# Stepwise changes to a nanobody against a YdhG-like protein

## The target surface

The binder covered a patch of strands and loops on a bacterial YdhG-like domain-containing protein, where exposed tyrosines and tryptophans lay among polar and charged side chains. It was a nanobody of 123 residues, with three variable loops (CDR1, CDR2 and CDR3) carried on a framework. All structures and binding outcomes described here were computed rather than measured.

Target sequence: MAETSRIDAYLNRLPEDQRTALNRVRKQVRSLLPNAEETISYGMPAFKVGDRAVVWFAGWKAHCSIYPLTDRFLRSHSEALKGFQRTKGSLHFTPAVPIPDDLLAALVRERLGDLEREGPGE

Starting binder sequence: EVQLLESGGGEVQPGGSLRLSCAASGFTFSDQFMSWYRQAPGKQREWVSTIDPEGNTNYAESVKGRFTISRDNAKNTLYLQMSSLRAEDTAVYYCARGDLEEGTGVTDGDRVWGQGTLVTVKP

Co-folded model of the target and the binder:
Amino acid sequence: MAETSRIDAYLNRLPEDQRTALNRVRKQVRSLLPNAEETISYGMPAFKVGDRAVVWFAGWKAHCSIYPLTDRFLRSHSEALKGFQRTKGSLHFTPAVPIPDDLLAALVRERLGDLEREGPGE
Amino acid sequence: EVQLLESGGGEVQPGGSLRLSCAASGFTFSDQFMSWYRQAPGKQREWVSTIDPEGNTNYAESVKGRFTISRDNAKNTLYLQMSSLRAEDTAVYYCARGDLEEGTGVTDGDRVWGQGTLVTVKP
Repeated sequence: MAETSRIDAYLNRLPEDQRTALNRVRKQVRSLLPNAEETISYGMPAFKVGDRAVVWFAGWKAHCSIYPLTDRFLRSHSEALKGFQRTKGSLHFTPAVPIPDDLLAALVRERLGDLEREGPGE
Repeated sequence: EVQLLESGGGEVQPGGSLRLSCAASGFTFSDQFMSWYRQAPGKQREWVSTIDPEGNTNYAESVKGRFTISRDNAKNTLYLQMSSLRAEDTAVYYCARGDLEEGTGVTDGDRVWGQGTLVTVKP
């Protein structure tokens, strides 16, 4: 029996352009995090490794977002982030101005590095 | 010290309305994802709604169109306006904090909870 994933259900409720843009993000994150659980957290798609969420992403009324955008990532990638709106902890994008694949990969990899430096909390 | 204090619960007839509040202290409220959860007797705690620092909102399908989450960052207060209440909405409602800004990672285990406020919808 085929099951629609919780992320599939979320994406199917979005406008087609946002659904396409976020499905591209999901596929790349899946390839970068093959062992992650794809789930819904805070009502939006998330990828978790163990008990830690690595990234969240969502479609909103006027834009899409990816979380978290750390201050470290912001400082180290400021030139590549030109042209993207940013708020506290989030990077905004749209179907018309998507996140480049290499920037998304960098965000995910640096997030994993941040989580490794933190450790399991022991 | 981080504190979350829920209030506004009570007994209500089906179809009625209640407004829940959550007073927050000990952290920068305006920077946080804030959520409501609920737990009915004998059931697992269930996510109800979340509001991000920018005011974007999400709802569980069971409450969409009936509940409205909001925040007042000047008062460090989270709200849940509940309407068209049904017997299945009977539960203890919890305010919860989630922090997505830190480089330390945010997990379900890092979530800070309030004590809860009881909502009873009469059969």

Residues were numbered sequentially along each chain, without an antibody scheme. In the starting model, binder F33, W47, T50 and R111 all lay against target Y42. CDR2 made hydrogen bonds to target Y67, T87 and H92, and binder D31 formed a salt bridge with target K88. Each step was made on the best design so far, called the baseline, and compared with it.

## CDR2 and the body of CDR3

Step 1 made two changes in CDR2, T to V at position 50 and N to Y at position 56. The threonine had rested on target Y42 and the asparagine on target W60. With both changes, the complex was predicted to form less readily, and the starting design remained the baseline. The variant could not be placed reliably on the target, so no contacts explained the loss, and neither change could be singled out.

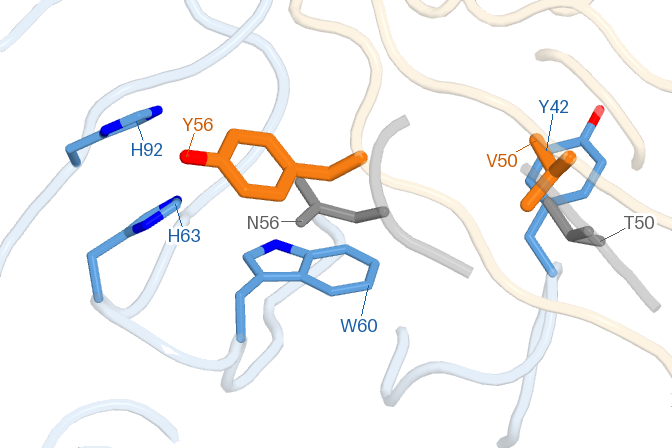
T to V at position 50 and N to Y at position 56, with old side chains in gray, new ones in orange, and target Y42, W60, H63 and H92 in blue. Each close-up shows one of several predicted models, with close polar atoms joined by dashes; the text counts only contacts that most of the models share.

Step 2 changed E to K at position 102, a CDR3 site with no persistent target contact. Compared with the baseline, this binder showed a gain in predicted affinity, and the change was kept. The lysine found no steady partner either. Elsewhere, binder E54 gained a hydrogen bond to target H63, and binder T107 came away from target D51. The charge reversal may have altered the loop's shape or its longer-range electrostatics, but the contacts gave no clear explanation.

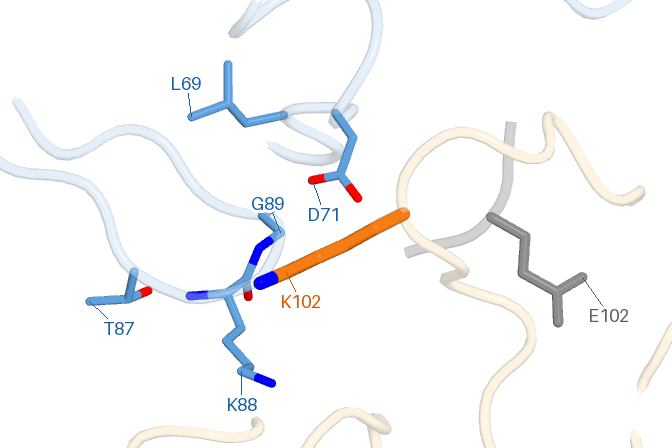
E to K at position 102, shown with target L69, D71, T87, K88 and G89.

Step 3 combined L to I at position 100 with T to D at position 107. The leucine had lain against target W56, Y67 and P68, while the threonine by then had no regular partner. The resulting binder was predicted to grip the target more tightly and became the baseline. Binder I100 sat on target P68 and made a backbone hydrogen bond to target R111, and binder D107 formed a salt bridge with target K48. The bond from binder E54 to target H63 disappeared. The new charge pair was a plausible source of the gain, although this step did not separate the two changes.

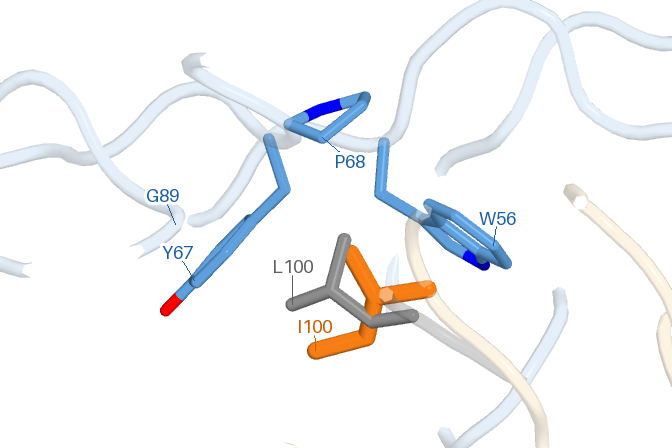
L to I at position 100, shown with target W56, Y67, P68 and G89.

Step 4 changed N to S at position 56, where the asparagine leaned on target W60. Assessed against the target, the variant showed essentially no change in computed affinity and was not adopted. Serine still reached target W60, while target Y42 gained hydrogen bonds from binder R111 and the backbone of binder R97. In this background, a smaller polar side chain appeared adequate.

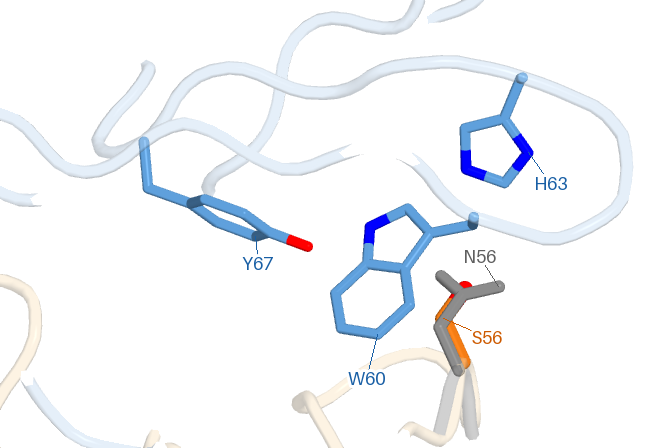
N to S at position 56, shown with target W60, H63 and Y67.

## CDR3 beside the aromatic patch

Step 5 changed D to Y at position 99, where the aspartate only grazed target Y42 and W56. The predicted outcome was a large loss of affinity, and the aspartate was retained. The tyrosine made little contact with target Y42, and the binder shifted on the target. Binder F33 left target W56, and the backbones of binder E101 and K102 lost their hydrogen bonds to target R111 and R52, respectively. The aspartate may have supported the loop's shape, or the ring may have been too bulky. Sparse contact had not meant that the position was free to vary.

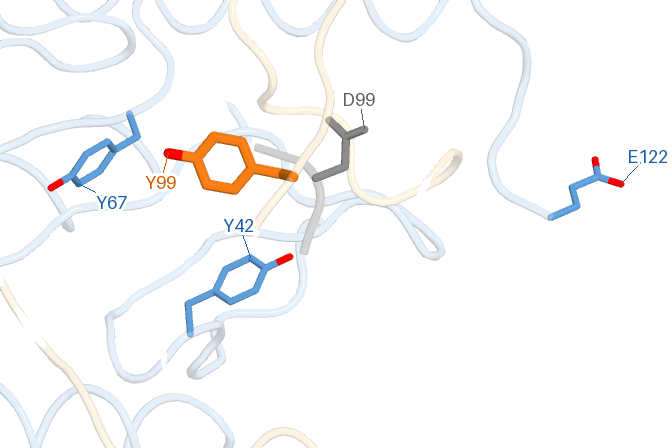
D to Y at position 99, shown with target Y42, Y67 and E122.

Step 6 changed I to D at position 100, which had touched target P68 and bonded through its backbone to target R111. In this variant, the modelled association was weaker than in the baseline, and the change was discarded. The binder moved, leaving the aspartate in marginal contact with target S41 and Y42. Binder D99 gained a backbone hydrogen bond to target Y42, but binder F33, E101 and K102 lost the same contacts as in step 5. A carboxylate is costly to remove from water, and it probably suited this largely nonpolar patch poorly.

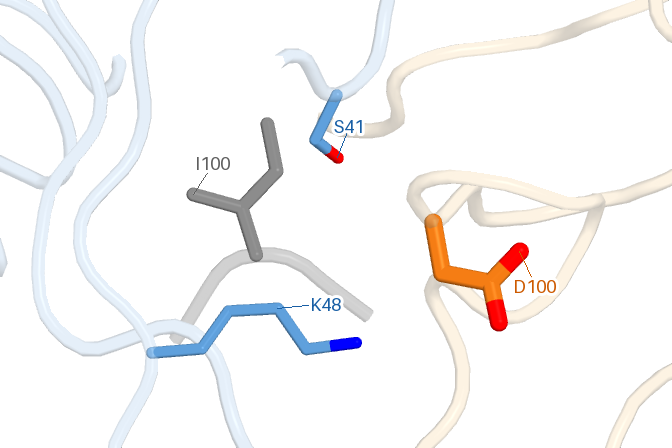
I to D at position 100, with the old binder superimposed on the new pose and target S41 and K48 drawn.

## The polar edge under CDR2 and the flanks of CDR3

Step 7 paired E to D at position 54 with E to W at position 101. Binder E54 had touched and hydrogen-bonded to target T87 and H92, and binder E101 had offered a backbone hydrogen bond to target R111. After these changes, the complex was expected to form more readily, and both were carried forward. The shorter D54 kept both hydrogen bonds, W101 settled against target P68 and G89, and binder R111 gained a hydrogen bond to target Y42. The broad indole ring may have helped by covering more of the target's loops, though neither change was tested alone.

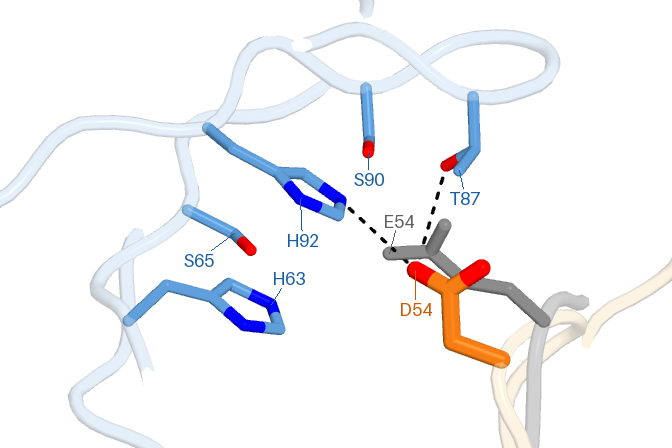
E to D at position 54, shown with target H63, S65, T87, S90 and H92.

Step 8 changed R to D at position 111 of the binder, where the arginine had hydrogen-bonded to target Y42. Relative to the baseline, this binder gained predicted affinity, and it became the new baseline. The aspartate itself had no stable target contact. Elsewhere, binder G105 gained a backbone hydrogen bond to target S41, binder V106 met target D51, and binder I100 exchanged target W56 for G89. The benefit therefore seemed indirect, perhaps from a resettling of CDR3 or a better charge match to the basic residues of the site.

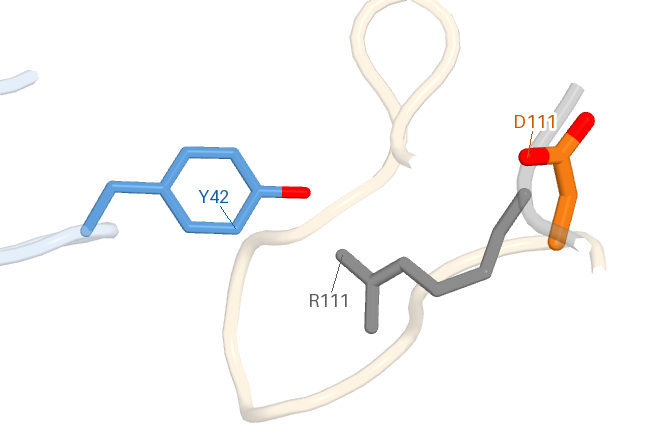
R to D at binder position 111, shown with target Y42.

Step 9 combined D to L at position 54 with V to L at position 106. The aspartate had hydrogen-bonded to target T87, S90 and H92, and the valine had nestled against target K48, D51, R52 and A53. This binder was predicted to hold the target far more loosely and was set aside. Binder L54 still touched target T87 but made none of those hydrogen bonds, and L106 kept the valine's partners except target D51. Packing also lapsed between binder F33 and target W56, and between binder D52 and target Y67. Placing a hydrocarbon against a polar cluster was the likelier cause, although extra bulk at position 106 could have contributed.

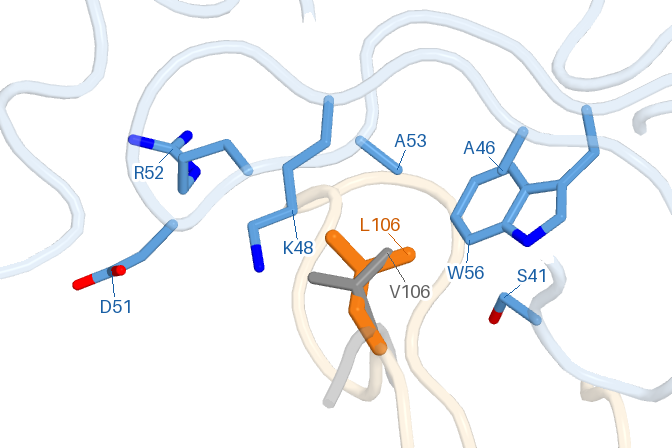
V to L at position 106, shown with target residues including K48, D51, R52 and A53.

Step 10 applied N to S at position 56 to the current baseline, in which the asparagine still rested on target W60. Evaluated against the target, the variant showed a loss in computed affinity, so the asparagine stayed. Serine again touched target W60, and the contacts did not account for the result. Because the same change had been neutral in step 4, its effect apparently depended on the rest of the binder.

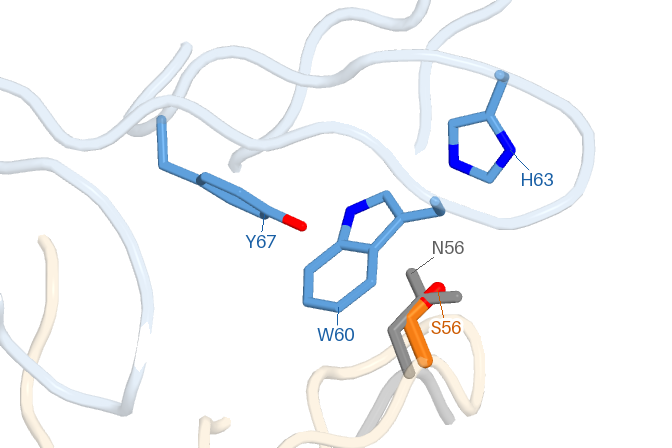
N to S at position 56, drawn alongside target W60, H63 and Y67.

## The middle of CDR3 and its neighbours in CDR2

Step 11 changed T to V at position 104, where the threonine lightly brushed target Y42 and W56. The prediction was for about the same affinity, and the baseline stood. The valine lay against target R52, binder W101 gained a hydrogen bond to the backbone of target L69, and binder I100 traded target G89 for W56. Binder F33 and D52, however, no longer packed against target W56 and Y67, respectively. These gains and losses may have cancelled.

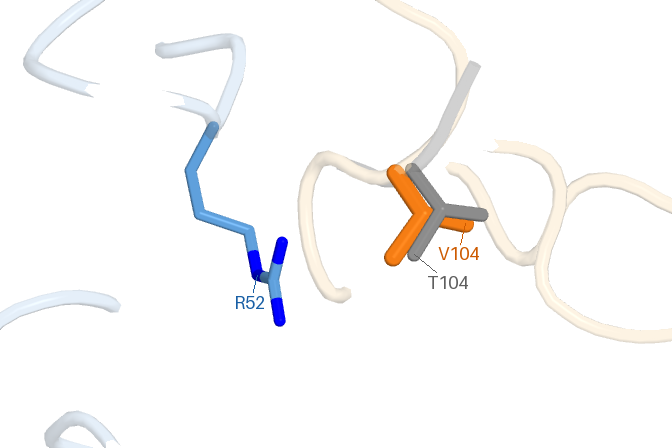
T to V at position 104, shown with target R52.

Step 12 restored two starting residues, through D to E at position 54 and I to L at position 100. The aspartate had bonded to target T87, S90 and H92. The isoleucine had covered target Y67, P68 and G89, with a backbone hydrogen bond to target R111. In this variant, modelled binding was about as strong as in the baseline, which was left unchanged. Binder E54 still touched target T87 but hydrogen-bonded only to H92, while L100 kept the isoleucine's contacts and added target W56. Both sites seemed to tolerate a close chemical relative, although opposing effects could not be excluded.

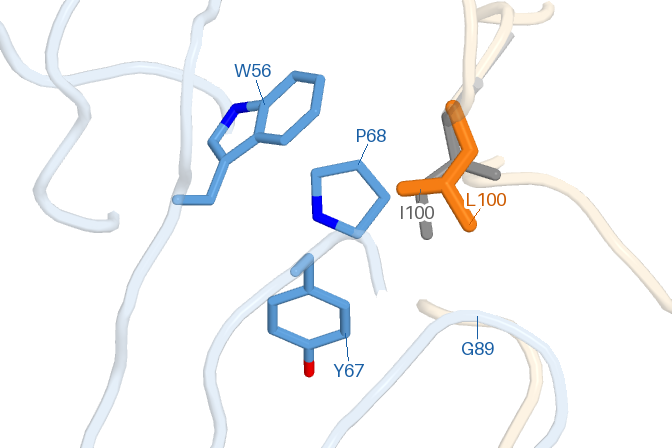
I to L at position 100, shown with target W56, Y67, P68 and G89.

Step 13 joined I to L at position 100 with D to T at position 107. The isoleucine had the contacts just described, and the aspartate had formed a salt bridge with target K48. With this pair of changes, the complex was predicted to form less readily, and neither was kept. Binder T107 scarcely reached target K48, and L100 lay on target Y42 and W56 instead of the isoleucine's partners. Binder G105 lost its bond to target S41, and binder K64 approached the similarly charged target R13. Since leucine had been tolerated in step 12, the missing salt bridge was the more probable cause, in agreement with step 3.

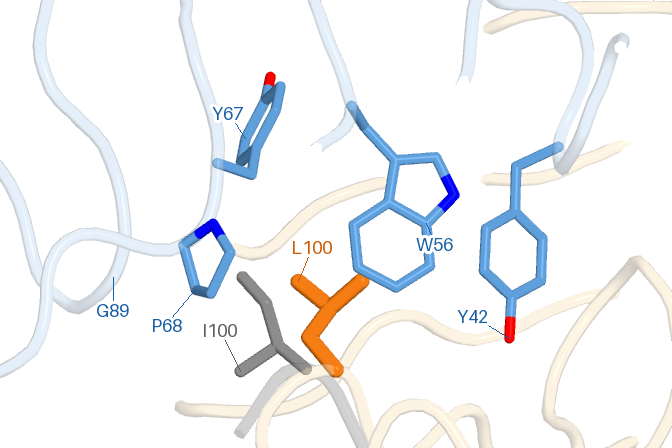
I to L at position 100, shown with target Y42, W56, Y67, P68 and G89.

Step 14 combined T to S at position 50 with G to R at position 105. The threonine had touched target Y42, and the glycine backbone had hydrogen-bonded to target S41. Against the baseline, this binder showed a large loss of predicted affinity and was dropped. Serine preserved the contact with target Y42, whereas the arginine lay against target D51 without the bond to S41. Among other rearrangements, binder D54 lost its hydrogen bond to target S90. A long side chain at position 105 may have displaced the loop, but the serine's share of the loss remained unknown.

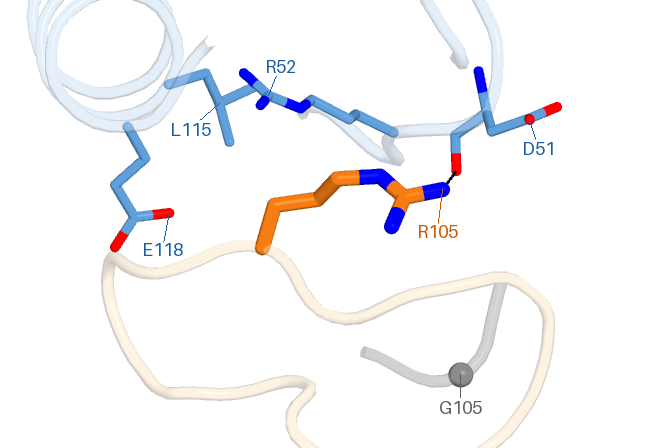
G to R at position 105, with the old binder superimposed on the new pose and target D51, R52, L115 and E118 drawn.

Step 15 changed G to V at position 105 alone, again replacing the residue bonded to target S41. The binder was then expected to grip the target more loosely, and the glycine was retained. The valine only skimmed target D51 and R52, and the backbone hydrogen bond was gone. Binder V106 exchanged target K48 for S41, and binder I100 left target Y67 and G89 for W56. Together with step 14, this suggested that the loop relied on glycine's small size or backbone freedom to approach the target strand.

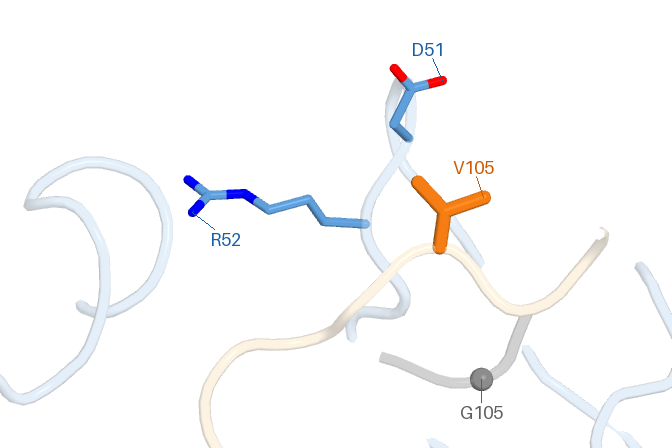
G to V at position 105, shown with target D51 and R52.

## The whole interface

The best design was the one produced in step 8. It differed from the start by E to D at position 54, L to I at position 100, E to W at position 101, E to K at position 102, T to D at position 107 and R to D at position 111. Its predicted binding was far better than that of the starting design, and its interface was modelled with confidence.

Final binder sequence: EVQLLESGGGEVQPGGSLRLSCAASGFTFSDQFMSWYRQAPGKQREWVSTIDPDGNTNYAESVKGRFTISRDNAKNTLYLQMSSLRAEDTAVYYCARGDIWKGTGVDDGDDVWGQGTLVTVKP

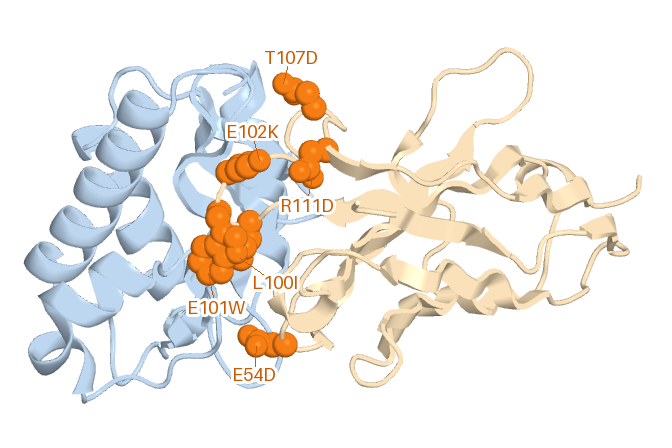
The final complex, with the target in pale blue, the binder in pale orange and the side chains that differ from the start as orange spheres.

The predictions favored a binder that covered the target's aromatic patch and met the polar groups around it with acidic side chains. Binder F33, W47, T50, N58 and D110 gathered around target Y42, while binder D52 bonded to target Y67 and binder D31 paired with target K88, although none of these was varied alone. In CDR3, the favored residues were isoleucine or leucine at position 100 and tryptophan at 101 over target P68 and G89, glycine at 105 beside target S41, and aspartate at 107 opposite target K48. In CDR2, they were an acidic residue at 54 facing target T87 and H92, and asparagine at 56 on target W60. Lysine at binder position 102 and aspartate at 111 each improved predicted affinity, apparently indirectly.

The predictions disfavored an aromatic ring at binder position 99, a negative charge at 100 and a bulky side chain at 105. They also argued against removing the acid at 54 or 107, enlarging V106 or replacing T50, though that evidence came only from paired changes.